Side-chain swaps in a minibinder against signal peptidase complex subunit 3

The starting design was a 69-residue minibinder that met signal peptidase complex subunit 3 from Eucestoda with three strands and a helix. All structures and outcomes here were computed rather than measured, each effect resting on how a structure prediction model scored the interface.

Target sequence: MSALMIATFLSTAFLDNTISVDLGVGNVVVQVAEDFTVSTPTRNDLGRLRIDIKANVEPLFNWNVKQLFIFLAAEYKTPSNSLNQVALWDKIIRRGENYDIQYKSMKGKYPFWDDGSGLRNNDNVTLKFYWNIIPNAGIMPLRSSGSQVVFSFPPTYYETVQ

Starting binder: EEERIQIILAPPPDADDDDLRNIRRMGRLLLLEARRKVKAPKFTVDVIFFSPDPGGRIRAHVIRYRYDQ

In silico complex, binder last:
Amino acid sequence: MSALMIATFLSTAFLDNTISVDLGVGNVVVQVAEDFTVSTPTRNDLGRLRIDIKANVEPLFNWNVKQLFIFLAAEYKTPSNSLNQVALWDKIIRRGENYDIQYKSMKGKYPFWDDGSGLRNNDNVTLKFYWNIIPNAGIMPLRSSGSQVVFSFPPTYYETVQ
Amino acid sequence: EEERIQIILAPPPDADDDDLRNIRRMGRLLLLEARRKVKAPKFTVDVIFFSPDPGGRIRAHVIRYRYDQ
């Protein structure tokens, strides 16, 4: 591999915390869902939240970038898993589209499912903003913003009043 | 003393082909990044499929993929 090819790769793969991403989380609740994978259903935590995003992704579109894949995922710990990652939302942005991303009180695209009771009273859940360049061949490394928000799920389940 | 990383992907019932492609893309990216960060990890990828609920309860079935190497 020539030095020119390496230099070109580095110049096109450059990323850092120059992207300002404002994230917010609100209206956080946890409720019960049922897992019917086996004959005896189990109770699983299901989270609901509203998400604020404000970011301008224009700096990520250098001269070689045609498409950008952005997504949100939450990270948290449980006794069973040292890291859980839940995908919540995604978007593809093409060169020439609107680079100014603004969503207020947005519902996630994908439900916040836990493999047990790991959400209720969890006080260290982190929402992260990720991005990845979509190449013609292969996979470019995943990148994330240095901006993140830590939030808590409440200690009680949301339930209908009887 | 097992370090386990779980990736959770929950397509909604009305997911279209683009949604499913993006879900697979997110799962692959998260898995590859986790494998780079953790030496000799145990991974699961759970795909959550929601089903109609006649009683108003939220019901799902889970397909779990294990990567125990």

The binder's first strand paired with a target strand, the backbones of Arg4, Gln6 and Ile8 hydrogen bonding to target Ser82, Leu83, Gln85 and Ala87. Its helix laid Met26, Leu29 and Leu30 across a hydrophobic face that included target Phe69, Phe71, Tyr130 and Leu142, while binder Asp19 and Asn22 engaged target Lys109 and Asp90. The other two strands covered target Trp113, near Asp115, and the third also made backbone bonds to target Glu34 and Phe36. A script chose the swaps and applied each set to the best design so far, the parent sequence.

Trial 1, P12W/F50Y, left predicted binding about the same. In a binder loop, Trp12 exchanged the proline's contact with target Tyr110 for Phe36 and Pro111. Binder Tyr50 only grazed the target, where the phenylalanine had rested against Pro111 and Trp113, so a gain and a loss may have cancelled.

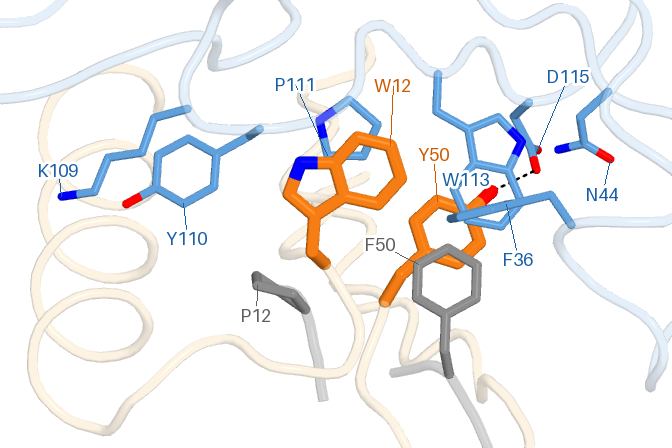
P12W/F50Y near target Phe36, Tyr110, Pro111 and Trp113, with the old binder overlaid on the new pose, old side chains gray, new ones orange and target residues blue. The close-ups each come from a single predicted structure, whose polar contacts are dashed; the text goes by what most predictions agree on, which may be fewer bonds.

Trial 2, A60G/R64E, was level with the parent sequence by the score. Binder position 60 lost its backbone bonds to target Glu34 and Phe36 and its contact with Trp113, and reversing the charge at 64 removed a salt bridge to target Asp115. These third-strand contacts apparently counted for little.

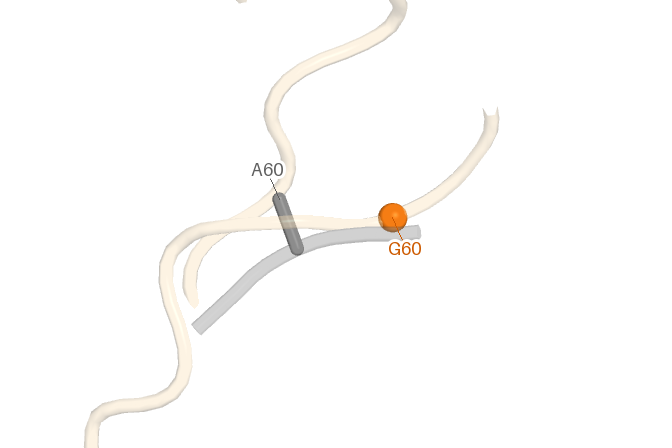
A60G, with the old binder overlaid on the new pose and no target residue near enough to draw.

Trial 3, F50R/A60K, was predicted to improve binding. Both new side chains lay against target Trp113, as the old ones had, and binder Lys60 formed a salt bridge to target Asp115 while losing the alanine's backbone bonds. Long, positive side chains plausibly suit an aromatic ring beside an acid, though neither swap was tested alone. Both passed into the parent sequence.

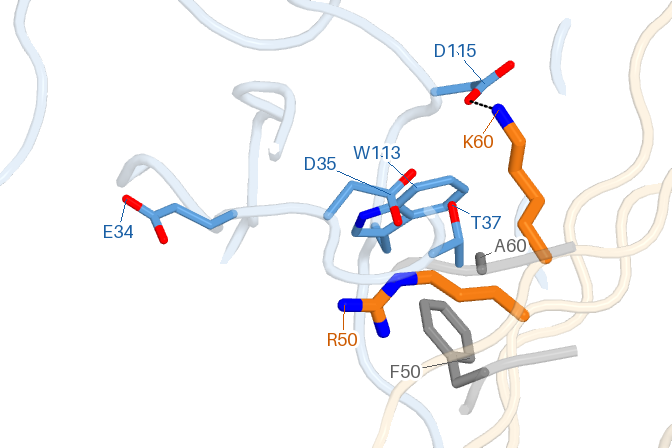
F50R/A60K near target Glu34, Asp35, Trp113 and Asp115, with the old binder overlaid on the new pose.

Trial 4, I8N/M26V, made no clear difference in silico. Binder Asn8 kept the strand pairing but let go of target Trp113, and the shorter Val26 held target Phe69, Phe71 and Ala87 without reaching Asp90 or Tyr110. A new salt bridge from binder Arg50 to target Asp115 may have offset the thinner packing.

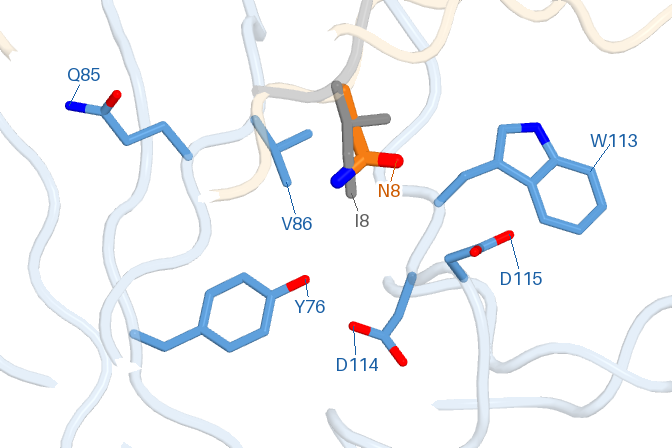
I8N beside target Gln85, Val86 and Trp113.

In trial 5, L30H/R50L scored about the same as the parent sequence. Binder His30 kept the leucine's target neighbours, Phe71, Gln85 and Tyr130, and added a hydrogen bond to Gln85, suggesting that this site accepts some polarity. Binder Leu50 still leaned on target Trp113, so that contact did not need a charge.

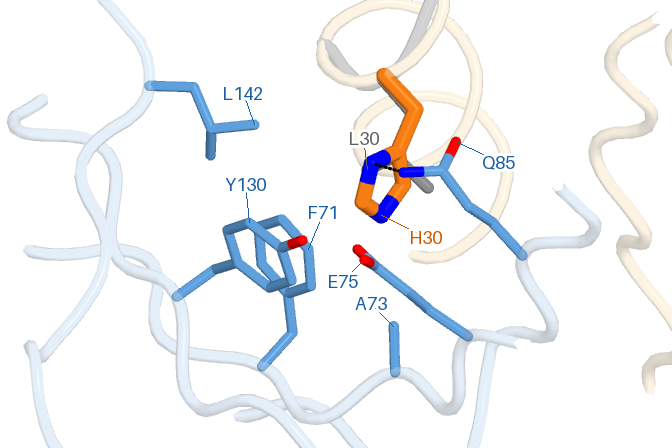
L30H among target Phe71, Gln85 and Tyr130.

Trial 6, Q6L/N22Y, underperformed in silico. Binder Leu6 preserved the backbone pairing and additionally touched target Asn84. Binder Tyr22 stayed on target Phe69 and reached Ile92, but gave up the asparagine's hydrogen bond to Asp90. Depriving that acid of a partner is a plausible cost, although the swaps cannot be separated.

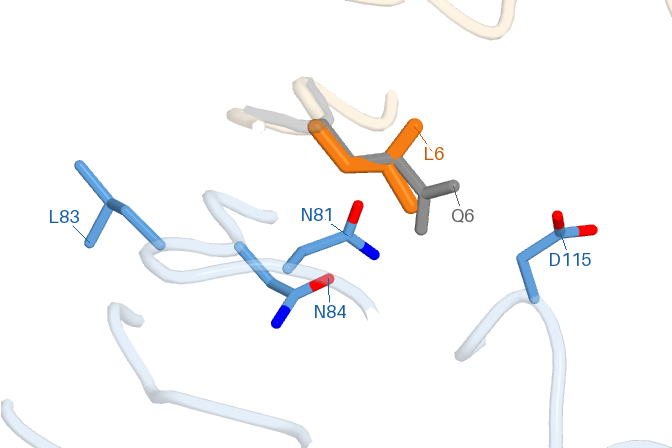
Q6L beside target Asn81, Leu83 and Asn84.

Trial 7, I48R/K60D, was neutral for predicted binding. Binder Asp60 lost the lysine's salt bridge to target Asp115 and scarcely reached Trp113. Binder Arg48, however, met Trp113 and formed its own bridge to Asp115, which the isoleucine had merely touched. The positive charge seemed able to serve from either strand.

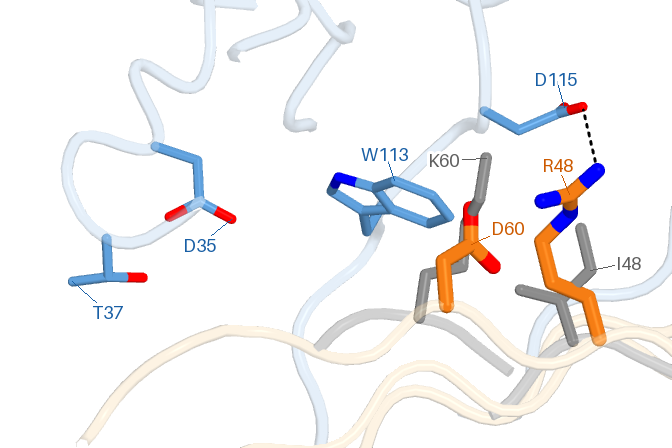
I48R/K60D near target Trp113 and Asp115.

In trial 8, Q6A/R25Y roughly matched the parent sequence. Binder Ala6 lost contact with target Asn81 but kept the backbone bonds. Binder Tyr25 stayed on target Phe69, like the arginine, and added Ile139 and a hydrogen bond to Asn132. The broader helix footprint brought no net gain, perhaps because of losses elsewhere, including the contact of binder Met26 with target Tyr110.

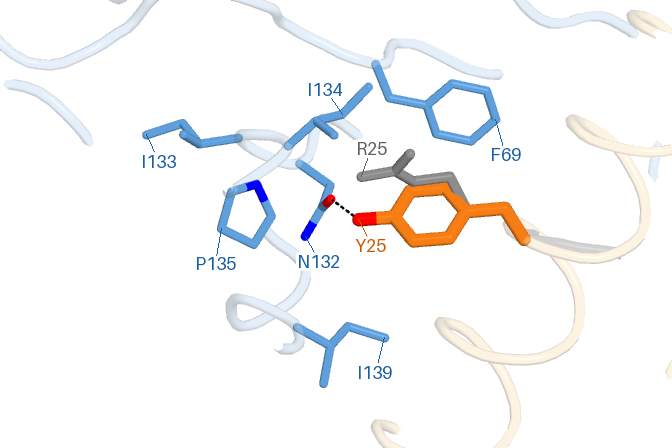
R25Y near target Phe69, Asn132 and Ile139.

Trial 9, M26F/K60M, left the score essentially unchanged. Binder Phe26 shifted from target Phe69, Asp90 and Tyr110 toward Ala73, Tyr130 and Leu142, while binder Leu30 lost target Phe71 and Tyr130, as though the ring had taken over its neighbour's space. Binder Met60 kept target Trp113 without a salt bridge, so that bridge was dispensable in this combination.

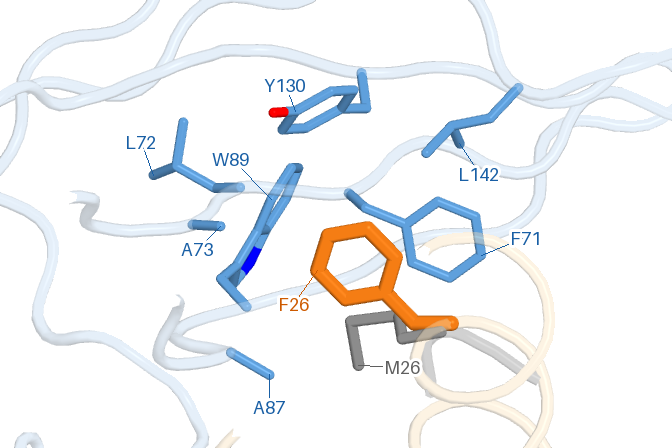
M26F among target Phe71, Ala73, Ala87, Tyr130 and Leu142.

Trial 10, I8M/R25S, was predicted neither to improve nor to impair binding. Binder Met8 retained the isoleucine's contacts and extended to target Asp115, and binder Ser25 still touched target Phe69. The arginine's length and charge did not appear essential there.

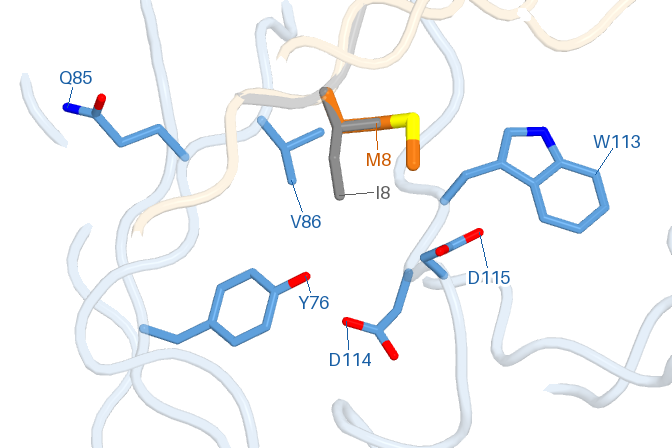
I8M beside target Val86, Trp113 and Asp115.

Trial 11, L29F/R50Q, was inferior by the score. Binder Phe29 kept target Leu142 but left Phe69 and Asn132 for Phe71 and Tyr130, while binder Gln50 remained on target Trp113. Contacts also shifted at binder Asp19, Leu30 and Glu33, so the larger ring may have reseated the helix, though the glutamine could have contributed.

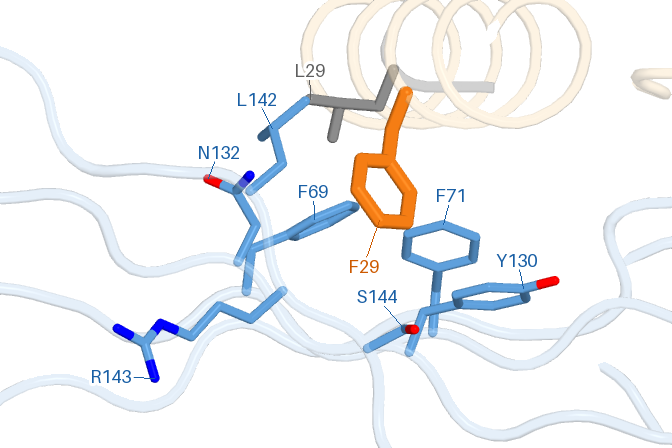
L29F among target Phe69, Phe71, Tyr130 and Leu142.

In trial 12, I8Y/K60N was predicted to impair binding. Binder Tyr8 had the same partners as the isoleucine, whereas Asn60 no longer held either target Trp113 or Asp115. Losing both, with no substitute like the Arg48 of trial 7, may explain the drop, but a cost from the bulkier tyrosine cannot be excluded.

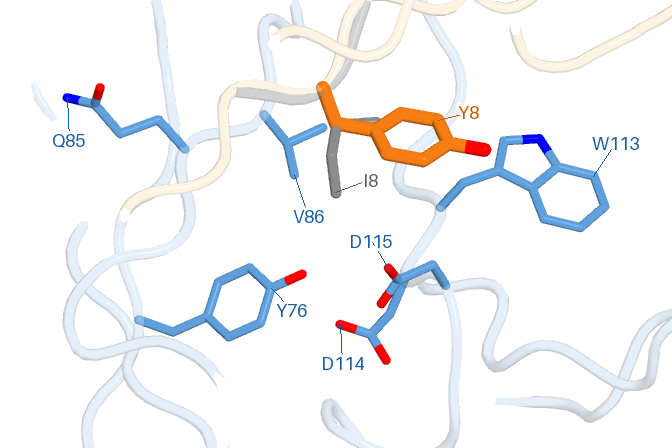
I8Y beside target Tyr76, Val86 and Trp113.

Trial 13, Q6D/R25P, underperformed the parent sequence in silico. Binder Asp6 kept the strand pairing and hydrogen bonded to target Asn81, but brought a negative charge close to Asp115. Binder Pro25 all but lost target Phe69, and proline lacks the amide hydrogen that a helix uses. Either repulsion or helix strain could account for the result.

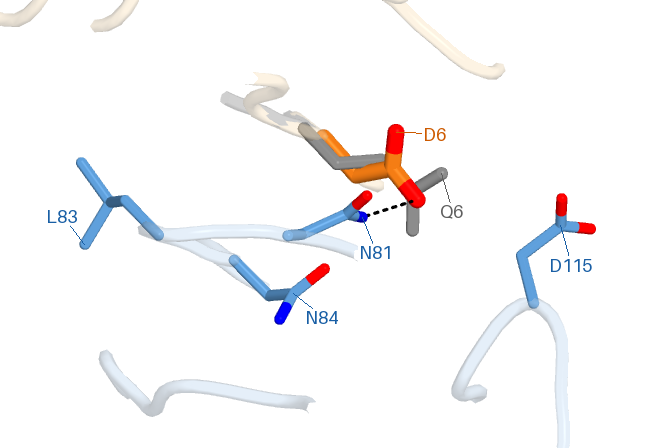
Q6D near target Asn81, Leu83 and Asp115.

Trial 14, I5V/D19F, was inferior to the parent sequence by the score. Binder Val5 kept the isoleucine's contact with target Leu83. Binder Phe19 lay against target Lys109 and Tyr110, but the aspartate's salt bridge to the first and backbone hydrogen bond to the second were gone. This target loop may prefer a small polar partner to a hydrophobic ring.

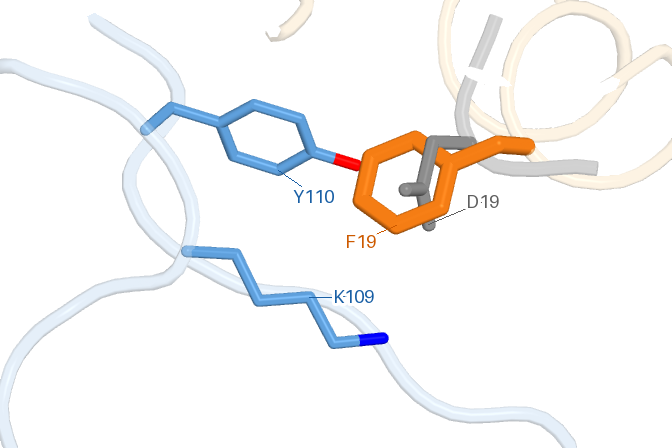
D19F beside target Lys109 and Tyr110.

In trial 15, D19N/R50M had little effect on predicted binding. Binder Asn19 lost the salt bridge to target Lys109 but hydrogen bonded to Tyr110, and binder Met50 touched target Asp115 as well as Trp113. Read alongside trial 14, this hinted that polarity or size mattered more than charge at binder position 19.

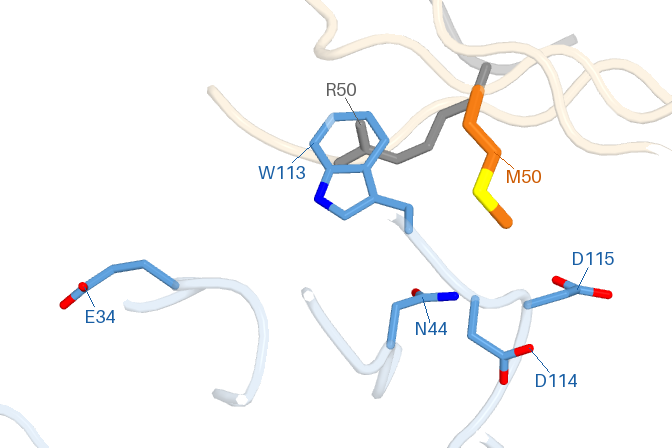
R50M near target Trp113 and Asp115.

Trial 16, P11A/N22H, outperformed the parent sequence in silico. Binder His22 kept target Phe69 and the hydrogen bond to Asp90 while also reaching Ile92, a combination the tyrosine of trial 6 had not achieved. Binder Ala11, like the proline, only brushed the target, but may have relaxed the first strand, where Ala10 regained target Pro111. Either swap could have been responsible, and both were carried forward.

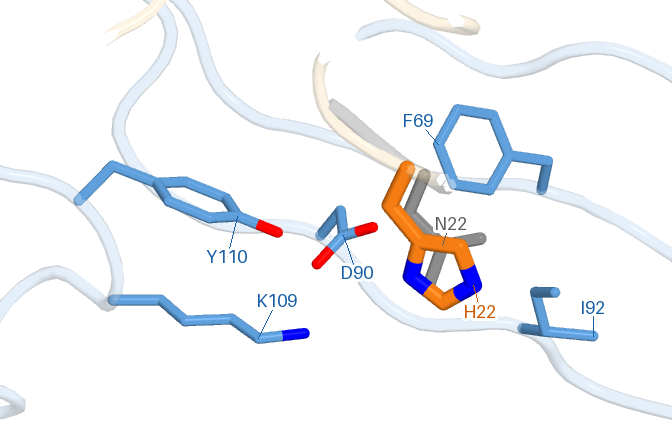
N22H among target Phe69, Asp90 and Ile92.

Trial 17, A10F/L30P, was predicted to impair binding severely. Binder Phe10 added target Tyr110 to its contact with Pro111, while binder Pro30 lost target Tyr130. Farther along the helix, binder Asp19 and His22 lost their bonds to target Lys109 and Asp90. That pattern fits a helix distorted by proline, although crowding by the new phenylalanine may have played a part.

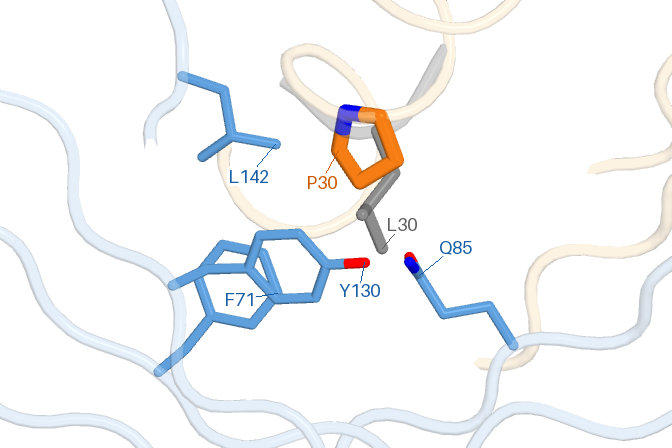
L30P near target Phe71, Gln85 and Tyr130.

In trial 18, R28M/L30F was on a par with the parent sequence. Binder Met28 reached target Ile139, where the arginine had no stable partner, and binder Phe30 added target Ala73 and Leu142 to the leucine's contacts. The contacts do not explain why this extra packing brought no gain.

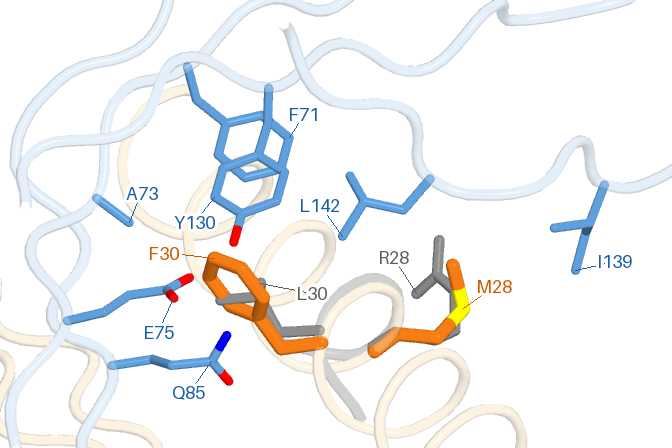
R28M/L30F near target Phe71, Ala73, Tyr130, Ile139 and Leu142.

Trial 19, I8V/R57L, produced no appreciable change in silico. Binder Val8 preserved the backbone pairing and the contacts with target Val86 and Trp113, as one might expect of another branched, strand-favouring residue. Binder position 57 had no consistent target contact before or after.

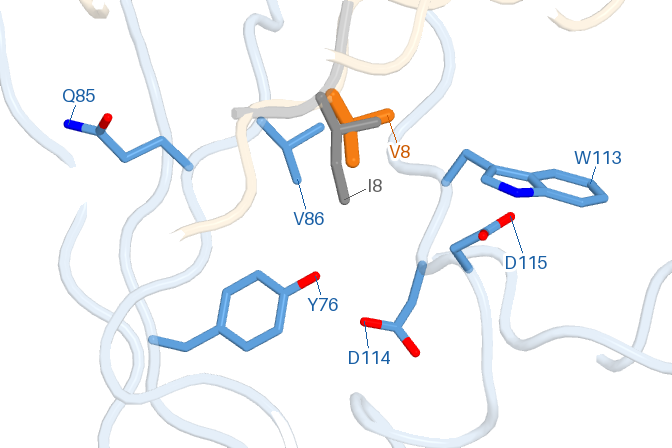
I8V beside target Gln85, Val86 and Trp113.

The best design overall came from trial 16. It carried P11A/N22H/F50R/A60K, was superior to the start by the score, and had a confidently predicted interface.

Final binder: EEERIQIILAAPPDADDDDLRHIRRMGRLLLLEARRKVKAPKFTVDVIFRSPDPGGRIRKHVIRYRYDQ

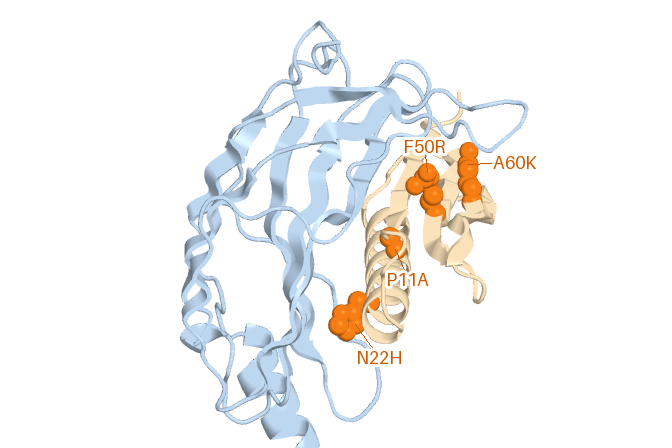
The whole final complex, with the target pale blue, the binder pale orange and the side chains that differ from the start as orange spheres.

For this target, the predictions favour a binder strand paired with target Ser82 to Ala87 through positions 4, 6 and 8. That pairing survived every side chain tried at 6 and 8, and Ile, Val, Met and Asn were all acceptable at 8. They also favour a helix with mainly hydrophobic residues at 26, 29 and 30 over target Phe69, Phe71, Tyr130 and Leu142, where Met, Leu and Leu sufficed and extra bulk brought no gain. Binder position 22 appears best served by a hydrogen-bond donor to target Asp90, such as histidine, and 19 by a small polar residue. Around binder positions 48, 50 and 60, the preference is for long side chains covering target Trp113, ideally with a positive charge near Asp115.

Because the swaps came in pairs, the cautions are inferences. The predictions argue most strongly against proline within the binder helix. They also disfavour an acid at binder position 6, large rings at 19 or 29, losing the hydrogen bond to target Asp90, and withdrawing binder Lys60 from target Trp113 and Asp115 with nothing to take its place.